Q: The target is an NADH:ubiquinone oxidoreductase intermediate-associated protein 30 domain-containing protein from Tenacibaculum.

Target sequence: MKWLILFTIFLCMNDEVIIFDKNTTSQNWIITNDDVMGGVSTSSMKLNNDKQLVFSGEVSLENNGGFAMTRLPVVINFDDKKTNLVIKLKGDGKKYQFRIKAKENQRFWYVQPFKTTNKSEEIILPLHKFYASSRGNLVDVPNYSATTISEIAILIGNKKNENFNISIEKITLQ

Starting minibinder: MFEPFEPGKGELAKDVRDLRRALRAAKSEDEANDVLRQFAISDKDEFKRNGIEEIEPVFVDGEYKPYVRR

A: Every structure and outcome here is a computed prediction, not a measurement.

Q: The variant with binder mutations F39H, D43R and K48E is predicted to bind about as well as the starting baseline. True or false?

A: False; predicted binding is far worse, with no reliable pose. In the baseline, binder F39 rests against target R135, D43 forms salt bridges with target R107 and R135, and K48 pairs with target D35. The charge reversals probably turn attraction into repulsion, though no mutation is tested alone.

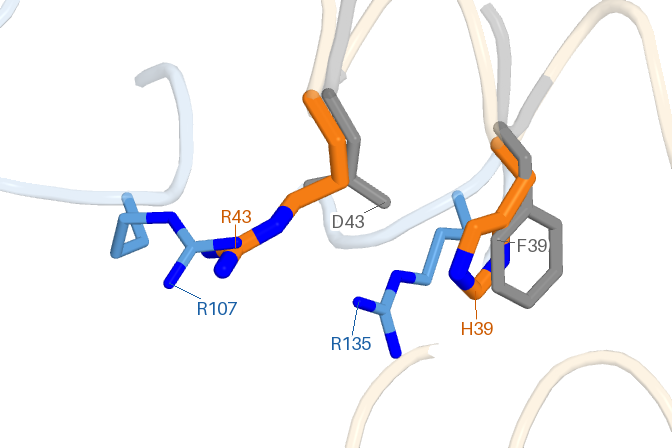
D43R and F39H overlaid on the baseline pose, with old side chains gray, new ones orange, and target R107 and R135 blue. Only one of the repeated predictions is pictured each time, with dashes for its possible hydrogen bonds; the description keeps to bonds found in a majority of the models.

Q: Is the I52E variant predicted to bind less well than the baseline?

A: Yes, far less well. Binder I52 sits in a loop and only grazes target V36, yet with glutamate there the binder cannot be placed reliably. That slight contact doesn't explain the loss.

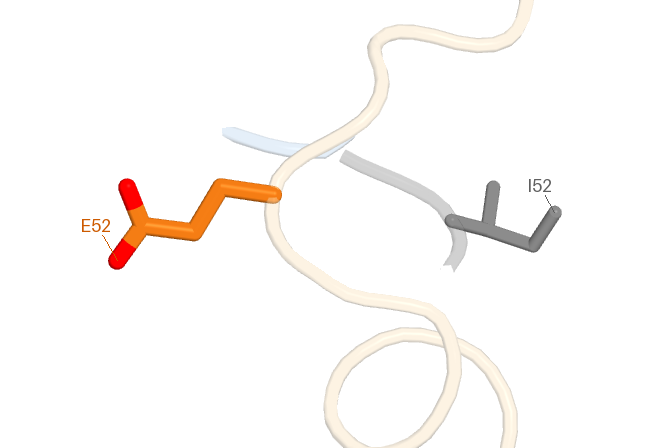
I52E overlaid on the baseline pose, with no target residue close enough to draw.

Q: Good or bad for predicted binding: E46Q with E53M?

A: Neither. In the binder's second helix, glutamine 46 lies against target R107 as glutamate does, suggesting that the charge is dispensable here. Position 53, in its first strand, stays at the fringe of target D35 and V36. The baseline stands.

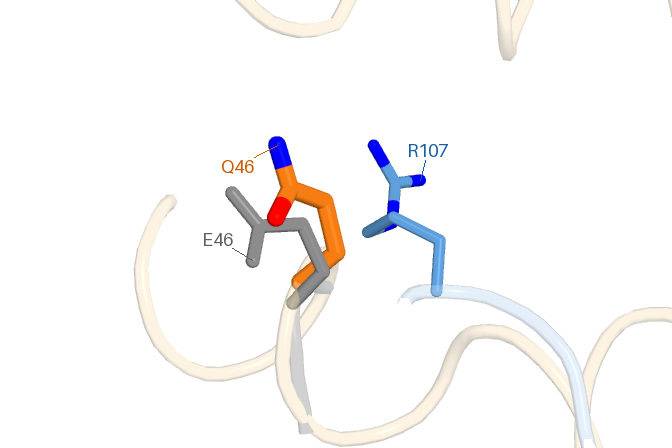
E46Q beside target R107.

Q: F39Y leaves predicted binding about the same. True or false?

A: False; it is predicted to bind far better and becomes the baseline. The tyrosine, in the second helix, keeps the contact with target R135 and also reaches G136. Elsewhere, binder I41 gains target M69, while binder D18 trades its salt bridge with target R135 for contact with N137. The benefit may come from this wider resettling.

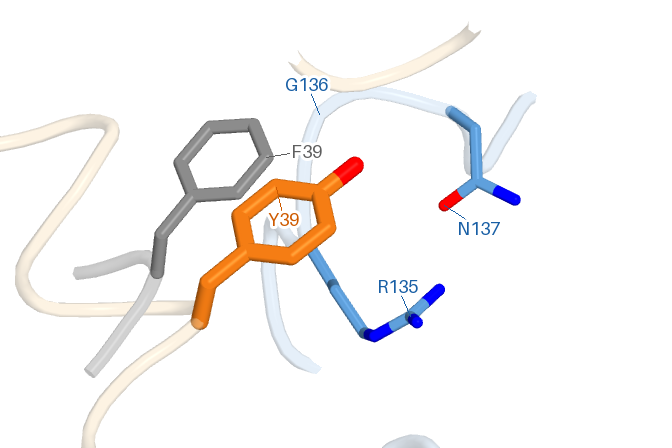
F39Y with target R135, G136 and N137.

Q: Is the variant with K14T, N33L and I55L expected to bind less well?

A: Yes, far less well, and its placement is uncertain. Leucine cannot reproduce the side-chain hydrogen bonding available to binder N33, which bonds to target N64. That may matter, but binder I55, backbone-bonded to target V36, and K14, which skims target N137, change too.

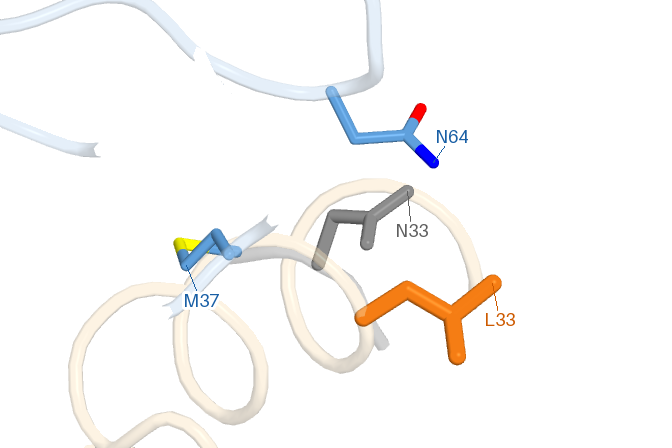
N33L overlaid on the baseline pose near target M37 and N64.

Q: Are E46D and E54D together good or bad for modelled binding?

A: Very bad, with no dependable pose. Binder E46 forms a salt bridge with target R107, and E54 lies along target M37 and G38. Aspartate keeps the charge but is one carbon shorter, so reach may matter at one or both sites.

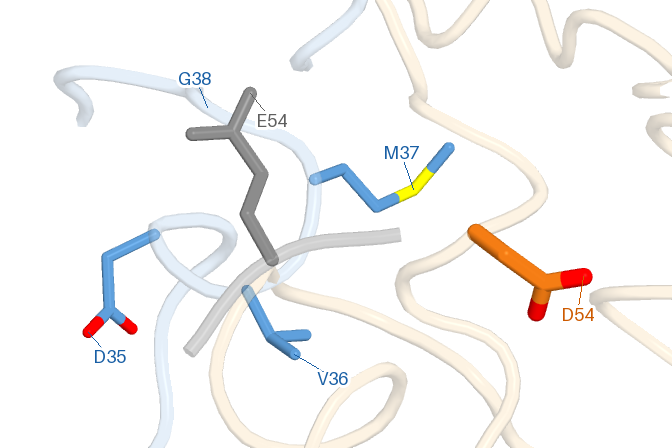
E54D overlaid on the baseline pose beside target D35 through G38.

Q: The K44Y variant matches the baseline in predicted binding. True or false?

A: False; it fares far worse. Binder K44, in the second helix, touches target T32 and pairs with D35. Tyrosine gives up that salt bridge, adds contacts with target V36 and M69, and hydrogen-bonds to R71. The pose shifts, and binder D45 loses its salt bridge to target R71. In this setting, the new contacts apparently don't repay the disruption.

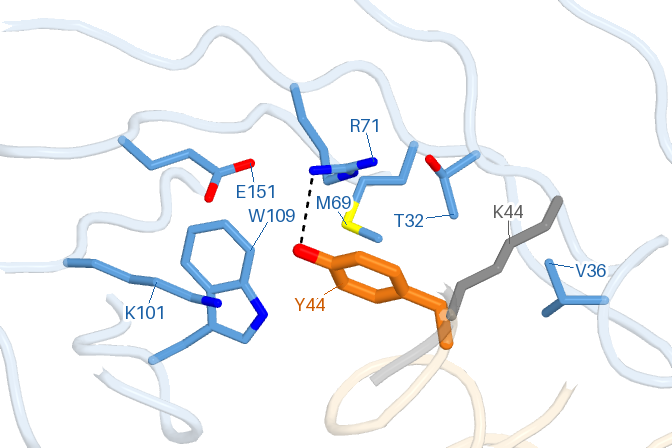
K44Y among target T32, V36, M69 and R71.

Q: Do D43P, E46D and E53R together weaken predicted binding?

A: Yes, greatly, and no clear pose emerges. Proline removes binder D43's charge, which pairs with target R107 and R135, and may distort the helix. Binder E46, another partner of target R107, is shortened, and peripheral E53 reverses charge, so the blame can't be divided.

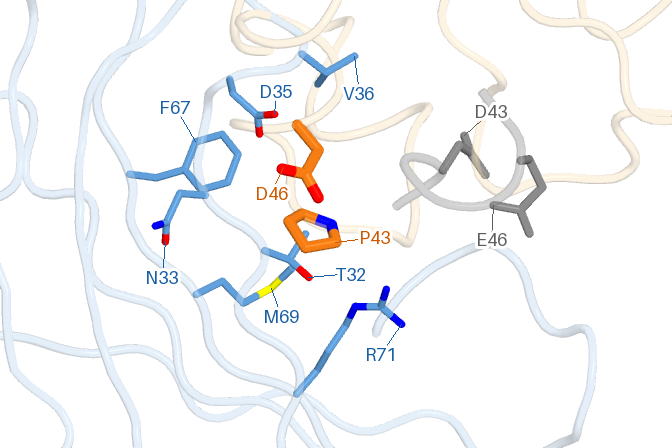
E46D and D43P overlaid on the baseline pose, with target residues including D35, V36, F67 and R71.

Q: Good or bad for predicted binding: D43Y with E54I?

A: Bad, by a wide margin. Binder Y43 touches target R107, but the salt bridges to R107 and R135 are gone. Binder I54 keeps target G38 and loses M37. Either loss could contribute.

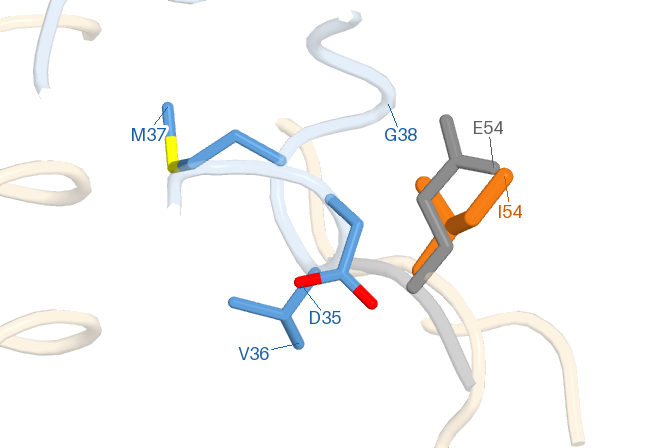
E54I beside target D35, V36, M37 and G38.

Q: With A22M and I41V, expected binding hardly changes. True or false?

A: False; it is far worse. Binder M22, in the first helix, makes fuller contact with target G136. Binder V41 retains isoleucine's partners, target F67, M69 and L155, and its backbone hydrogen bond to W109. Valine may fill this hydrophobic patch less well, but the contacts don't settle the cause.

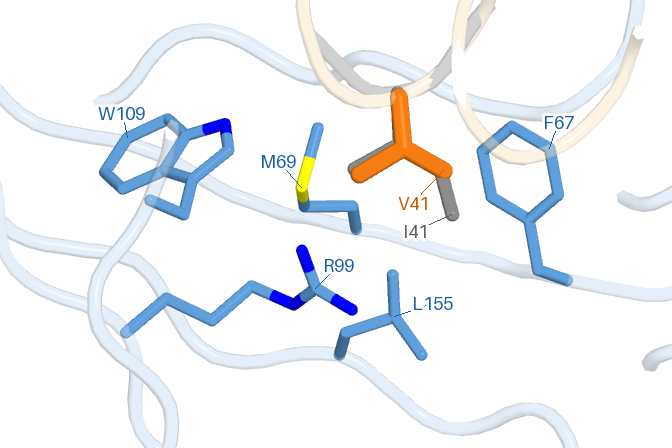
I41V among target F67, M69, W109 and L155.

Q: Is the variant with S42Q and K44Y predicted to bind less well?

A: No, better, and both mutations join the baseline. Binder S42 only brushes the target, whereas glutamine extends from the second helix to target R107, F108 and R135 and hydrogen-bonds to the R135 backbone. Binder Y44 makes the same contacts as with K44Y alone. Since that variant fares far worse, S42Q accounts for the turnaround, perhaps by anchoring the helix to these loops.

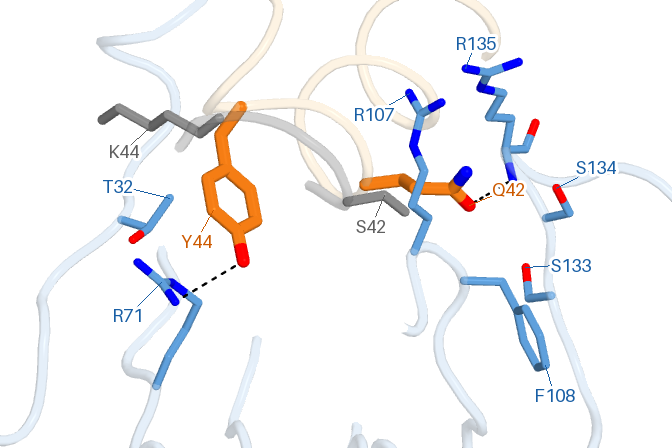
K44Y and S42Q with target T32, R71, R107, F108 and R135.

Q: Is Q42D good or bad for computed binding?

A: Very bad. Aspartate keeps the bond to the target's R135 backbone, touches S134 and gains a salt bridge with R99, but no longer nestles against R107, F108 and R135. Binder D18 also loses its salt bridge with target R135. With binder Y44 present, the new ion pair seems a poor trade.

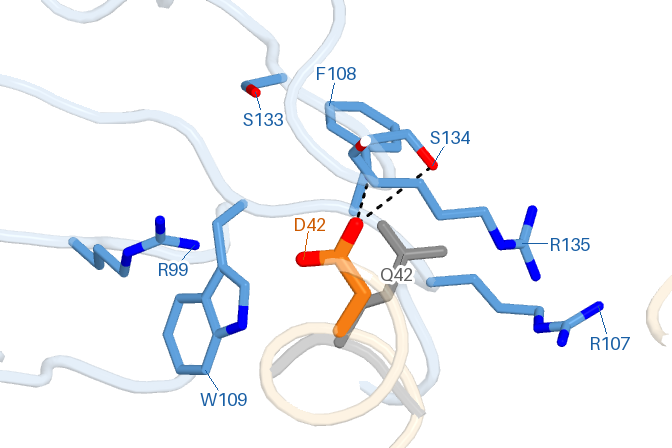
Q42D among target R99, R107, F108, S134 and R135.

Q: The variant with Y44L, E53Q and E56L is predicted to equal the baseline. True or false?

A: False; it is far worse and lacks a trustworthy pose. Leucine cannot supply binder Y44's hydrogen bond to target R71. In the binder's strand, E53 has a backbone bond to target G38, and E56 scarcely meets target N64. Any of the mutations may contribute.

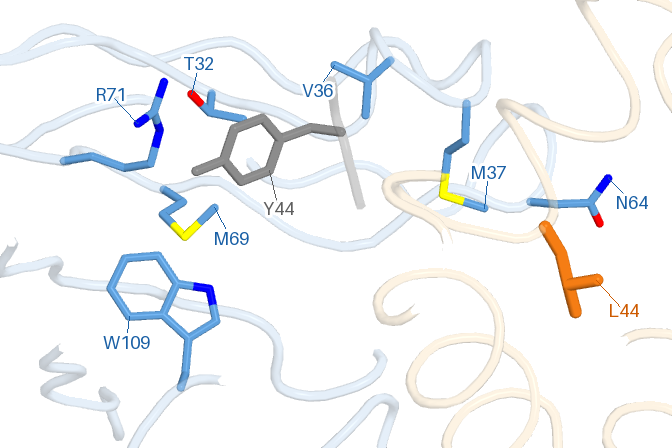
Y44L overlaid on the baseline pose near target T32, V36, M69 and R71.

Q: Is the I41L variant expected to bind less well?

A: Yes, less well. Leucine meets the same target F67, M69 and L155 and keeps the backbone bond to W109, so no lost contact explains it. Isoleucine's branching may simply fit this patch better.

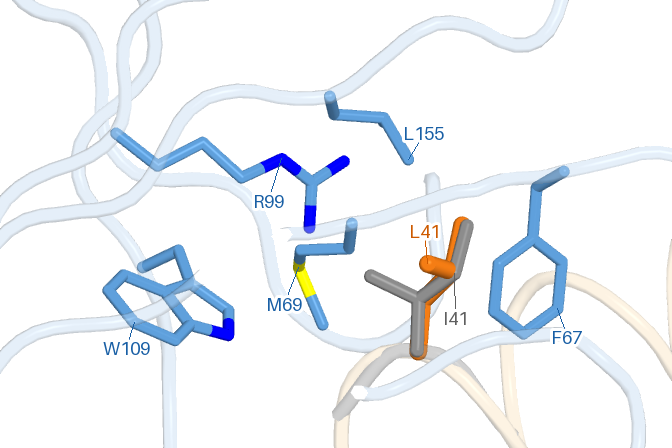
I41L among target F67, M69, W109 and L155.

Q: Good or bad for predicted binding: Q42D with Y44Q?

A: Neither, so the baseline stays. Binder D42 again pairs with target R99 and now also lies against R135. Binder Q44 keeps target T32 and V36, drops M69 and R71, and hydrogen-bonds to the target's N33 backbone, while binder D45 pairs with target R71. Y44Q thus offsets the large cost of Q42D alone, suggesting that these positions are coupled.

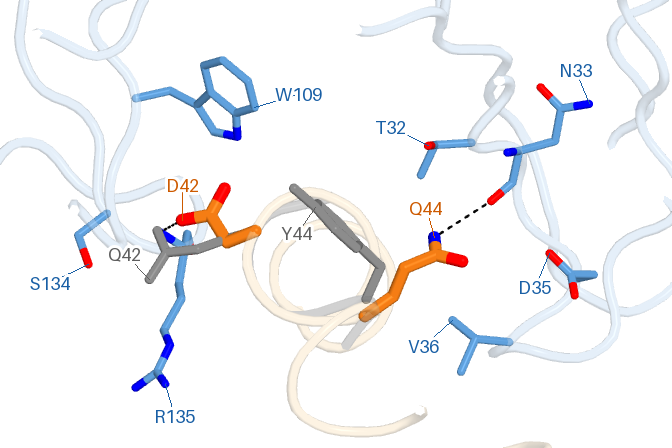
Y44Q and Q42D with target T32, N33, V36, S134 and R135.

Q: R37I, Q38G and Y39F together leave predicted binding about equal. True or false?

A: False; predicted binding improves, and this becomes the baseline. In the second helix, I37 keeps arginine's contacts with target M37 and F67 but drops G65 and G66. Binder G38 largely lets go of target R135 and G136, while the restored F39 stays against target R135. Binder Q42 gains a hydrogen bond to target S134, and Y44 switches its hydrogen bond from target R71 to D35. Isoleucine plausibly suits its nonpolar neighbours, but no single mutation can take the credit.

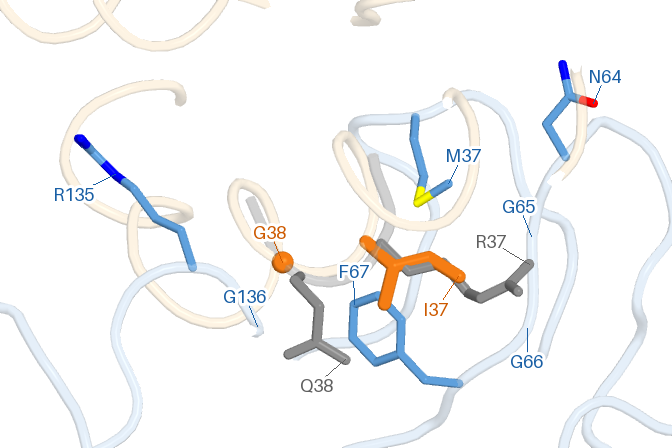
R37I and Q38G with target M37, F67, R135 and G136.

Q: Is the variant with Q42H, D43G and I55Y predicted to bind less well?

A: Yes, far less well, with no convincing pose. It replaces binder Q42, hydrogen-bonded to target S134 and R135, and D43, paired with target R107 and R135. Glycine may also loosen the helix, while tyrosine adds bulk where binder I55 bonds to the target's V36 backbone. These effects can't be separated.

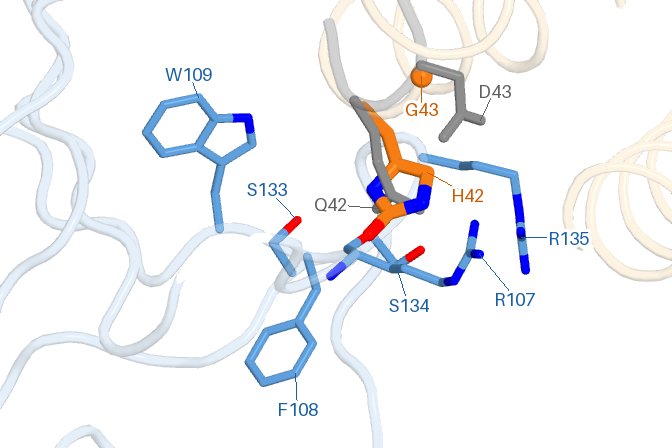
Q42H and D43G overlaid on the baseline pose near target R107, F108, S134 and R135.

Q: Which design is best overall?

A: The one carrying R37I, Q38G, S42Q and K44Y, which is predicted to bind far better than the start and has a confidently modelled interface.

Its sequence: MFEPFEPGKGELAKDVRDLRRALRAAKSEDEANDVLIGFAIQDYDEFKRNGIEEIEPVFVDGEYKPYVRR

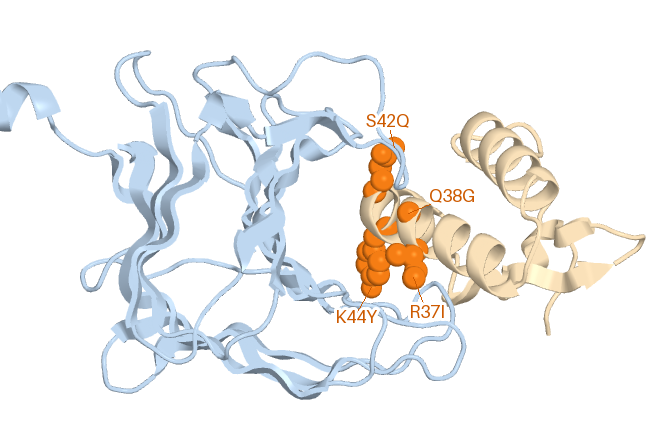
The final complex, with the target pale blue, the binder pale orange and side chains that differ from the start as orange spheres.

Q: What does this target want from a binder?

A: The predictions favor an interface carried by the binder's second helix, with nonpolar side chains at 37, 40 and 41 covering target M37, F67, M69 and L155. At 41, isoleucine is preferred to leucine. They favor acidic binder residues at 15, 18 and 43 facing target R107 or R135, an aromatic ring at 39 against target R135, and a strand whose E54 and I55 follow target V36 through G38.

Binder positions 42 and 44 are best chosen together: Q42 with Y44 is favored, and D42 with Q44 does about as well where compared, but Y44 fares poorly beside serine or aspartate. The predictions also discourage glutamate at 52 and, on evidence from combined mutations only, replacing D43 or shortening E46, E54 or I41.